# Reading an antibody interface on a cyanovirin-N domain

A leucine stands out from a run of polar residues at this site on the cyanovirin-N domain-containing protein of Trichoderma. The binder is an antibody Fv, with chains VH and VL. Residues are numbered sequentially along each chain, not by an antibody scheme.

Target: MQTKSFAALAIVALGQFIAGASANSGYAGSCTNIQIYPPDGNTNYWKIAADCKNNAGQTNLNTKINIDSCFSNSNGALVAQLNGSFHSSCTNIILTGTVLSASCRNTGGANVNTSIDTNNVIGNADGALYCFNQGNL

Starting design: VH: QVQLVQSGAEVKKPGASVKVSCKASGYKFKDYTIHWVRQAPGQRPEWMGWIFNSEDFLKYSQKFQDRVNLTRDTSASTVFMELINLRFEDTAIYYCIRYDKDMPWGQGTLVTVSS VL: EIVLTQSPLSLPVTLGQPASISCRSSQDLRISKDDFNLNWFQQRPGQSPRRLIYKASKRSSGVPDRFSGSGSGTDFTLRISRVEAEDIGVYYCMQGIRMKFTFGQGTRLEIK

This is the structural model for those sequences.
């Protein structure tokens, strides 16, 4: 029943096997009100926040993750990378649904529009957002 | 030391507008957000919105969204709050606030709307 | 919108005695396993508000230890263990979930 390409796209009722989503991603399945926030007075990183269910059946409201810890700019493309610090070379940072978009500088010095679906990178563990299975720290 | 210094008190007539400034010092201006809150006499503080100082990224409260405009001048480390079409109930002290664990407030700017 | 309701609205106290102020939220303010987005502010006459407590129970820098906060979910309390003359003013609870603030009505603390 499970094919890699279809389970990544079609999913809904089957929680059986592998296929696109990993244990460390898919936060939109258990989180709502997904928003992005810029650096504030004490932090120098961008954040995604959401209302995420925890294991006790409660909702952690507007819980946040440092997304400079989840993404980097690789030659003008947003990619998942632990501690990638993407905003140091990207501007015009926008979140639409789960899709993070930015204008990122490539190795030639040009600014390139790029996007990545954060639902494939960020997960919810017990009401806390994380990225990278071993790098949630 | 973080400081938020606001412009002085203003007296306005109904239908006019007011623009209050908030000058920041003691940290990197462009790396933070500033909130605006007002407090009418004898009433609770009331949130108006916030602005991020490096890019056009902001949020207004639903109550004020048609009358408030938040802007910045990064070279002067200053945020501005403009409120248009003033009414008598807009008489209040207007505060800027840096949102973090310490939440420093500006000293406040009294805006009085009288005929 | 999250509504905060304080009680009492006026609190006469005797110097050296304890005082307690309650804040009830229209919805749960949980932001993590152990934290709630509930703040307490003190506004002395003629001054800007000063934050005393954040995350329901944590004291801000420079706040005397006679101030403490407690509570969870929708019910929160600010306690002053021994009221001093400098504590006169209005106390507000505030929540800032999604960077959108709402405040309680305020509790005016006076020496009787």
């Amino acid at each position: 029943m499970q094919t890699k390409s279809f389970a990544a796209l079609a999913i809904v009722a089957l929680g059986q096997f592998i296929a696109g989503a990993s244990a460390n991603s898919g936060y939109a399945g258990s989180c709502t009100n997904i928003q992005i926030y810029p650096p504030d007075g004490n932090t120098n990183y961008w954040k995604i926040a959401a209302d995420c269910k925890n294991n006790a059946g409660q909702t952690n409201l507007n819980t946040k993750i440092n997304i400079d810890s989840c993404f980097s700019n690789s030659n003008g493309a947003l990619v998942a990378q632990l501690n990638g610090s993407f905003h140091s070379s990207c501007t015009n940072i926008i979140l639409t649904g789960t899709v993070l978009s930015a204008s990122c500088r490539n190795t030639g010095g040009a600014n390139v529009n790029t996007s990545i679906d954060t639902n494939n990178v960020i997960g919810n563990a017990d009401g806390a957002l994380y990225c990278f299975n071993q790098g949630n720290l | 030391q973080v400081q938020l210094v606001q412009s002085g008190a203003e007296v306005k007539k109904p239908g006019a507008s007011v623009k209050v400034s908030c000058k920041a010092s003691g940290y990197k201006f462009k790396d933070y957000t500033i909130h605006w809150v007002r407090q009418a006499p004898g009433q609770r503080p009331e949130w108006m919105g916030w602005i991020f100082n490096s890019e056009d990224f902001l949020k207004y409260s639903q109550k004020f969204q048609d009358r408030v405009n938040l802007t910045r001048d990064t070279s002067a480390s200053t945020v501005f709050m403009e409120l248009i079409n003033l009414r008598f109930e807009d008489t209040a002290i207007y505060y800027c606030i840096r949102y973090d664990k310490d939440m420093p407030w500006g000293q406040g700017t009294l805006v009085t709307v009288s005929s | 919108e999250i509504v905060l309701t304080q009680s009492p609205l006026s609190l006469p106290v005797t110097l050296g005695q304890p005082a307690s102020i309650s804040c009830r939220s229209s919805q749960d303010l949980r932001i993590s396993k152990d934290d709630f987005n509930l703040n307490w502010f003190q506004q002395r006459p003629g001054q800007s508000p000063r934050r005393l407590i954040y995350k329901a129970s944590k004291r801000s820098s420079g706040v005397p230890d006679r101030f403490s906060g407690s509570g969870s979910g929708t019910d929160f309390t600010l306690r002053i263990s021994r009221v001093e003359a400098e504590d006169i003013g209005v106390y507000y609870c505030m929540q800032g979930i999604r960077m959108k603030f709402t405040f309680g009505q305020g509790t005016r603390l006076e020496i009787k």

Every structure and binding outcome here is computed rather than measured.

That leucine is target L61. At the start, VL I97 rests against it and VL R30 forms a backbone-to-backbone hydrogen bond with it. VL R98 makes a salt bridge with target D51, while VH aromatic residues cover the target loop from P38 to G41. Each step makes two swaps in the template, the best design so far.

## Step 1: VL L29V and VL M99G

Problem: How does the variant with VL L29V and VL M99G bind compared with the template?

Solution: It is predicted to bind far more weakly, so the template stays. VL M99 lies against target Y37, and VL L29 grazes target L61. Glycine removes the side chain covering the tyrosine and loosens the backbone, while valine may reshape CDR-L1. Either could be responsible, but the variant cannot be placed reliably, so its contacts are unknown.

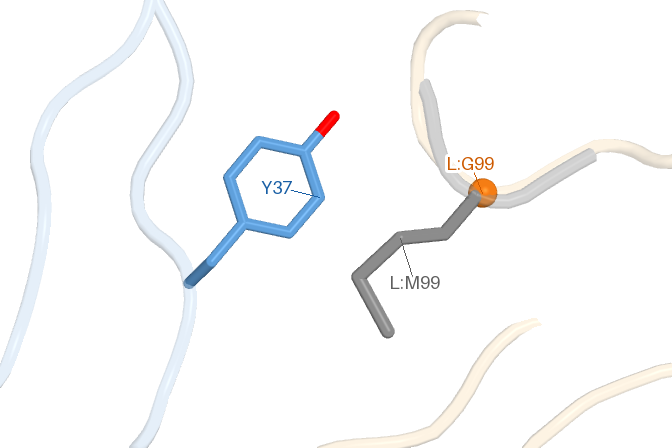
VL M99G beside target Y37, with the variant laid onto the template's pose, the old side chain in gray, the new residue in orange and the target in blue. Here and below, any dashes link polar atoms that lie close in one sampled model; the text counts only contacts that most of the models share.

## Step 2: VH F57Y and VL S32H

Problem: If only improvements are worth keeping, does VH F57Y with VL S32H qualify?

Solution: It does not, as predicted binding goes down. VH F57 sits against target I36 and P38. Tyrosine trades these for contact with target W46 and a hydrogen bond to the backbone of target I93. VL H32 brushes target N60, as serine did, and also T63. The new contacts may not repay the lost nonpolar packing.

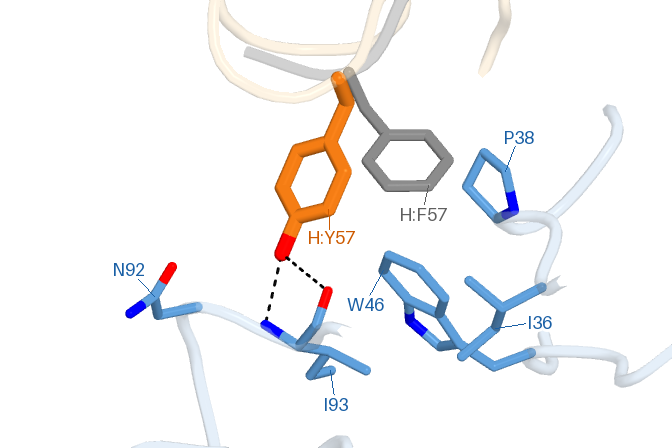
VH F57Y with target I36, P38, W46 and I93.

## Step 3: VL L29V and VL I97F

Problem: After VL L29V and VL I97F, does binding go down?

Solution: Yes, it drops sharply in the prediction, and both swaps are discarded. VL I97 packs against target L61, which VL L29 only skims, and the variant has no dependable pose. A rigid ring may crowd the leucine, but VL L29V also appeared in step 1 and could account for both losses.

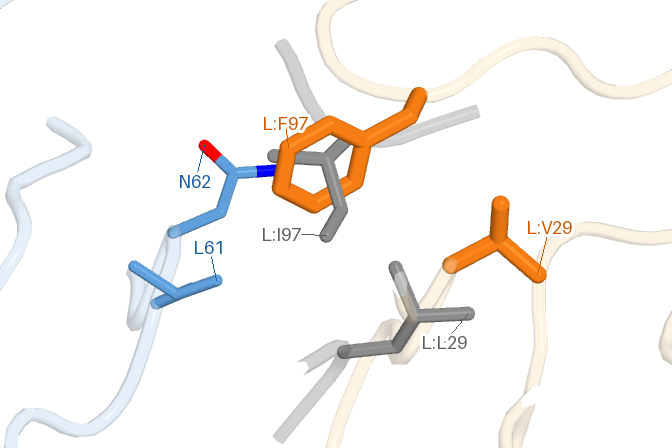
VL I97F and VL L29V with target L61 and N62.

## Step 4: VH F57R and VL S32V

Problem: Would VH F57R with VL S32V hurt the binder's grip?

Solution: No, the modelled grip improves, and this becomes the template. VH R57 gives up target I36 and reaches W46 and the I93 backbone, as tyrosine did, but its long, flexible side chain also keeps P38. VL V32 settles against target N60 and T63, where serine hardly touched.

Elsewhere, VH D31 gains a backbone hydrogen bond with target G41, and VL I31 meets target L61. VH W50 leaves target P38, and VL R98 loses its hydrogen bond to target N62. Fuller packing plausibly explains the gain, though neither swap can be credited alone.

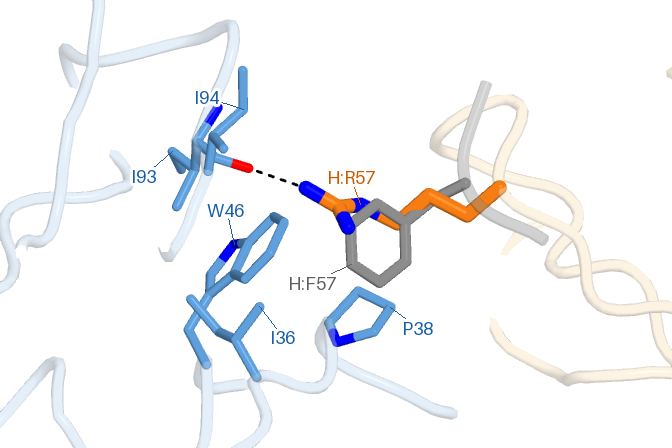
VH F57R with target I36, P38, W46 and I93.

## Step 5: VH D100T and VL D28F

Problem: How does predicted affinity change with VH D100T and VL D28F?

Solution: Predicted affinity falls steeply, so the template stands. VH D100 lightly touches target N42, whereas threonine lies against G41. VL F28 gets no more hold on target L61 than aspartate had. The binder shifts, gaining contact with target W46 and a salt bridge to K64 but losing its backbone hydrogen bonds with G41 and L61. Those bonds seem to matter more than their replacements.

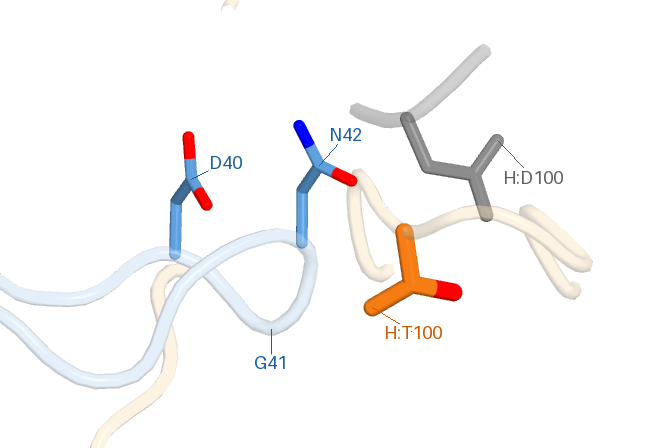
VH D100T with target D40, G41 and N42.

## Step 6: VH D31K and VL I31R

Problem: Does binding get worse or better with VH D31K and VL I31R?

Solution: Much worse, by the prediction, and neither swap is kept. VH K31 loses the backbone bond that aspartate made with target G41, which suggests that even a backbone contact can depend on the side chain. VL R31 gives up isoleucine's packing against target L61 and brings a positive charge near target K64, where repulsion is likely.

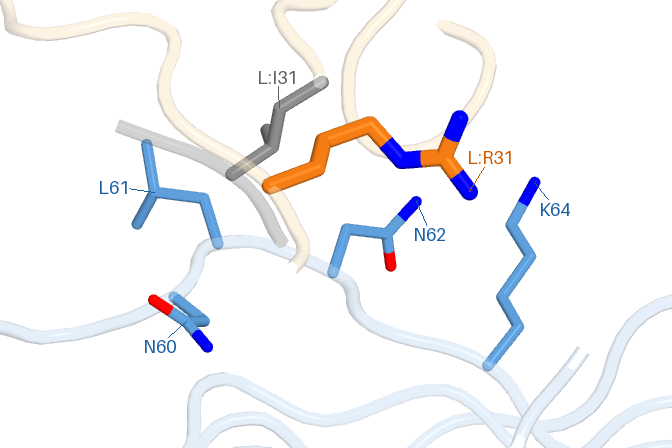
VL I31R with target N60, L61, N62 and K64.

## Step 7: VH T33Q and VL K33Y

Problem: How does binding with VH T33Q and VL K33Y compare with the template's?

Solution: It is predicted to be tighter, and both swaps carry forward. Neither old residue has a lasting target contact. VH Q33 just reaches target D40, and VL Y33 has no steady partner in this structure. The contacts do not explain the gain.

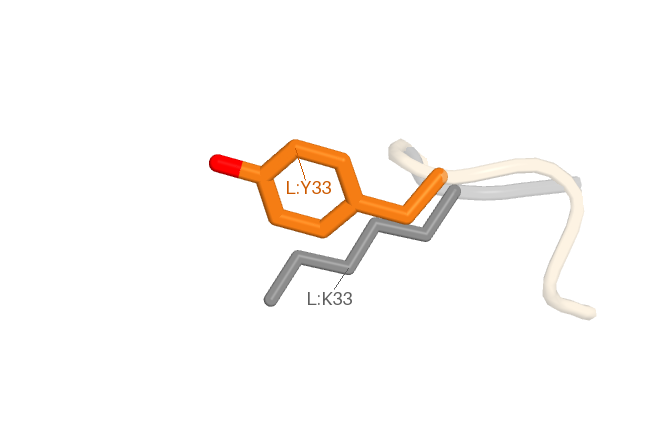
VL K33Y, with no target residue near enough to draw.

## Step 8: VH Y99Q and VL M99E

Problem: On a budget that covers only improvements, do VH Y99Q and VL M99E earn a place?

Solution: They do, as computed binding goes up, making this the template. VH Q99 keeps tyrosine's backbone hydrogen bond to target N42, and VL E99 rests on target Y37 as methionine did. Glutamate's methylene groups can lie against a ring while its charge faces water, but these unchanged contacts leave the improvement unexplained.

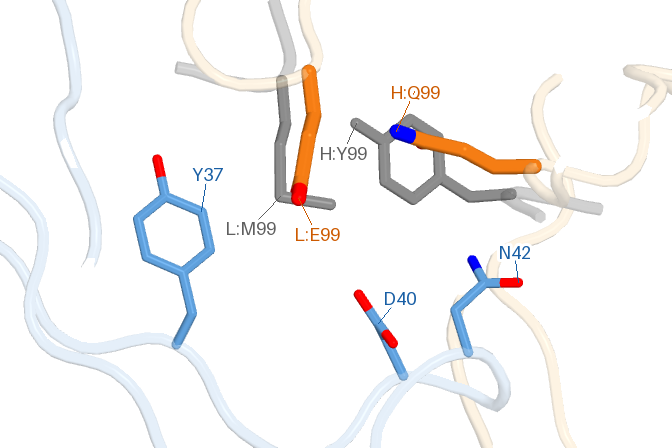
VL M99E and VH Y99Q with target Y37, D40 and N42.

## Step 9: VH F52P and VL L29D

Problem: Is binding lower after VH F52P and VL L29D?

Solution: Yes, it is predicted to be far lower, and the template is retained. VH F52 by now only grazes target D40, and proline holds no contact. VL D29 skims target Q58 in place of leucine's light touch on L61. The binder moves, picking up target N33 but losing its hold on N42 and the packing of VL R30 against Q58. Since both replaced residues touch so little, their role may be to shape the binder's loops.

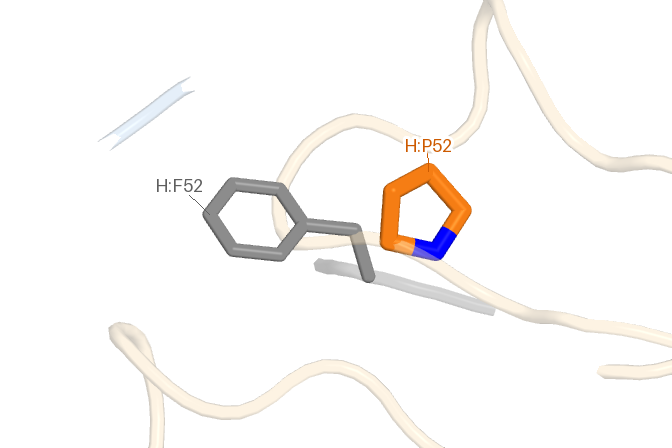
VH F52P, with the old binder laid onto the new pose and no target residue close enough to draw.

## Step 10: VH R57M and VL V32Y

Problem: Would VH R57M and VL V32Y loosen the grip?

Solution: Yes, they are expected to weaken it greatly, and are dropped. VH R57 spans target P38 and W46, while methionine keeps only P38. VL V32 now lies against target T63 and A128, and tyrosine exchanges T63 for N136. VH Y32 also leaves target N42, although VL R98 gains target N33. Together with steps 2 and 4, this suggests that VH 57 does best touching both P38 and W46, and that rings suit VL 32 poorly.

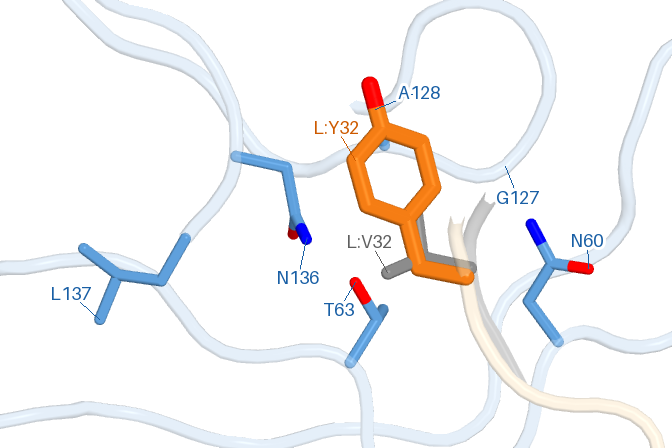
VL V32Y with target N60, T63, A128 and N136.

## Step 11: VH D100A and VL V32P

Problem: What happens to predicted affinity with VH D100A and VL V32P?

Solution: Predicted affinity falls a long way, leaving the template unchanged. VH A100 loses aspartate's faint contact with target N42, and VH Y32 and VH Q99 let go of that residue too. VL P32 meets target N60 and T63 instead of T63 and A128, while VL R30 slips off target T59. Aspartate may organize the binder around N42, and proline may distort CDR-L1.

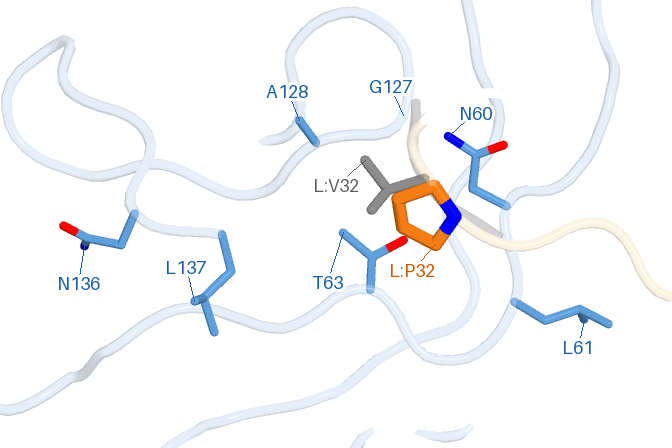
VL V32P with target N60, L61, T63 and A128.

## Step 12: VL R30L and VL I97Y

Problem: Is binding better or worse with VL R30L and VL I97Y?

Solution: The prediction is far worse, so the pair is set aside. VL R30 lies along target Q58 and T59 and bonds to the L61 backbone, while VL I97 presses on that leucine. No trustworthy pose emerges for the variant. Leucine may lack arginine's reach, and tyrosine may be too bulky, as phenylalanine may have been in step 3.

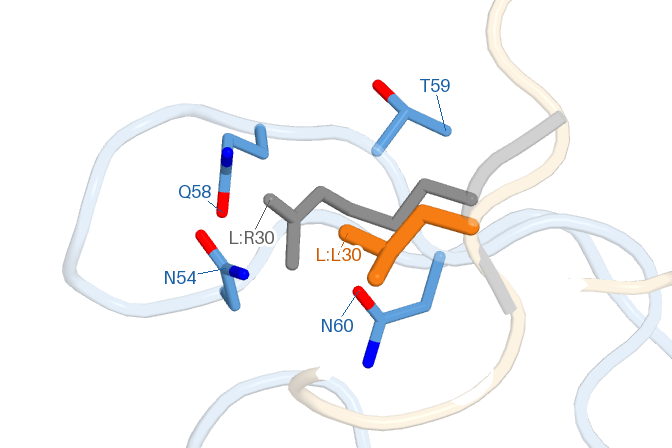
VL R30L with target N54, Q58, T59 and N60.

## Step 13: VL D28W and VL Y33T

Problem: How does the variant with VL D28W and VL Y33T bind relative to the template?

Solution: Its modelled binding is much weaker, and the template stays. VL D28 only brushes target L61, whereas tryptophan lies against Q58 and N60. In this template VL Y33 hydrogen-bonds to the backbone of target N136, but threonine merely grazes L137. The pose shifts, and despite new packing on target L61 and N62, VL R30 loses Q58, T59 and its backbone bond. The large ring may be displacing that arginine.

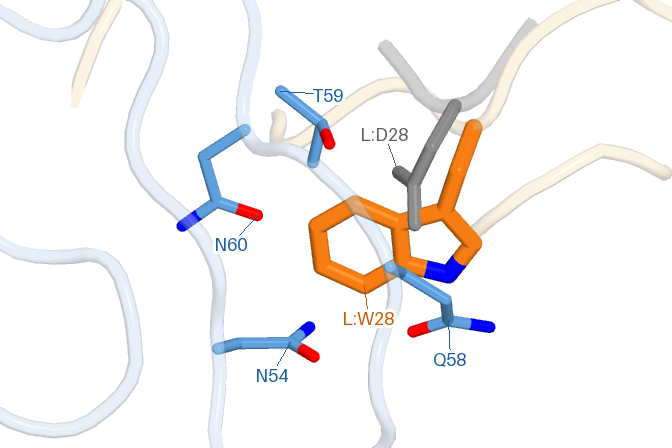
VL D28W with target Q58, T59 and N60, the old binder laid onto the new pose.

## Step 14: VH Y32F and VL R30P

Problem: Does VH Y32F with VL R30P qualify as an improvement?

Solution: No, predicted binding goes far down, and neither swap is adopted. VH Y32 covers target G41 and N42, and VL R30 holds target Q58, T59 and L61. Phenylalanine removes a hydroxyl, while proline removes both a long side chain and the backbone NH. Losing the L61 bond is a plausible cause, but the variant's placement is too uncertain to tell.

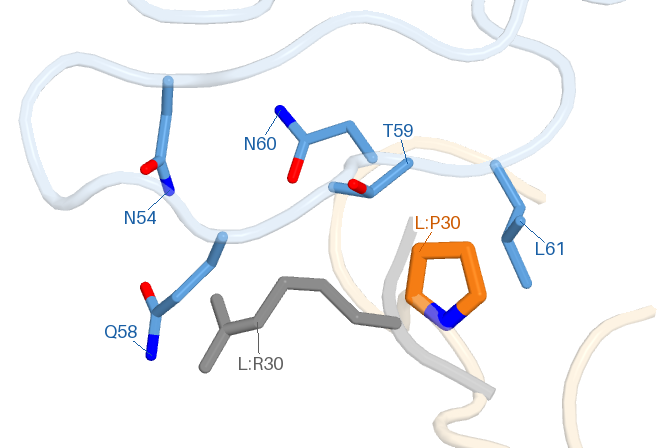
VL R30P with target Q58, T59 and L61, the variant laid onto the template's pose.

## What the target favors

The best design is the template from step 8, predicted to bind far better than the start. It carries VH T33Q, F57R and Y99Q, with VL S32V, K33Y and M99E.

Final design: VH: QVQLVQSGAEVKKPGASVKVSCKASGYKFKDYQIHWVRQAPGQRPEWMGWIFNSEDRLKYSQKFQDRVNLTRDTSASTVFMELINLRFEDTAIYYCIRQDKDMPWGQGTLVTVSS VL: EIVLTQSPLSLPVTLGQPASISCRSSQDLRIVYDDFNLNWFQQRPGQSPRRLIYKASKRSSGVPDRFSGSGSGTDFTLRISRVEAEDIGVYYCMQGIREKFTFGQGTRLEIK

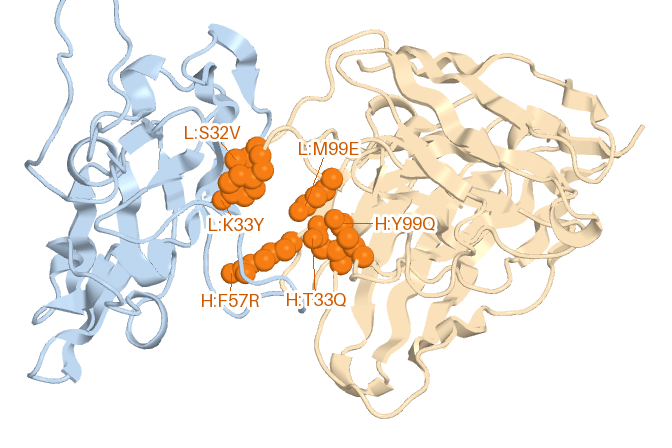
The whole final complex, with the target pale blue, the binder pale orange and side chains that differ from the start as orange spheres.

The predictions favor holding two target patches together. Around target L61, they favor aliphatic side chains at VL 31 and 97, and arginine at VL 30 with its backbone bond intact. Nearby, compact VL V32 fits target T63 and A128, VL Y33 reaches the backbone of target N136, and VL R98 pairs with target D51.

At the other patch, they favor a long side chain at VH 57 spanning target P38 and W46. VH D31, Y32 and Q99 hold target G41 and N42, and VL 99 supplies enough side chain to cover target Y37.

Because swaps came in pairs, lessons about single positions remain inferences. The predictions discourage rings at VL 28, 32 and 97, positive charge near target K64, and proline at VH 52, VL 30 or VL 32. They also favor keeping VL L29 and VH D100, which hardly touch the target but may position the residues that do.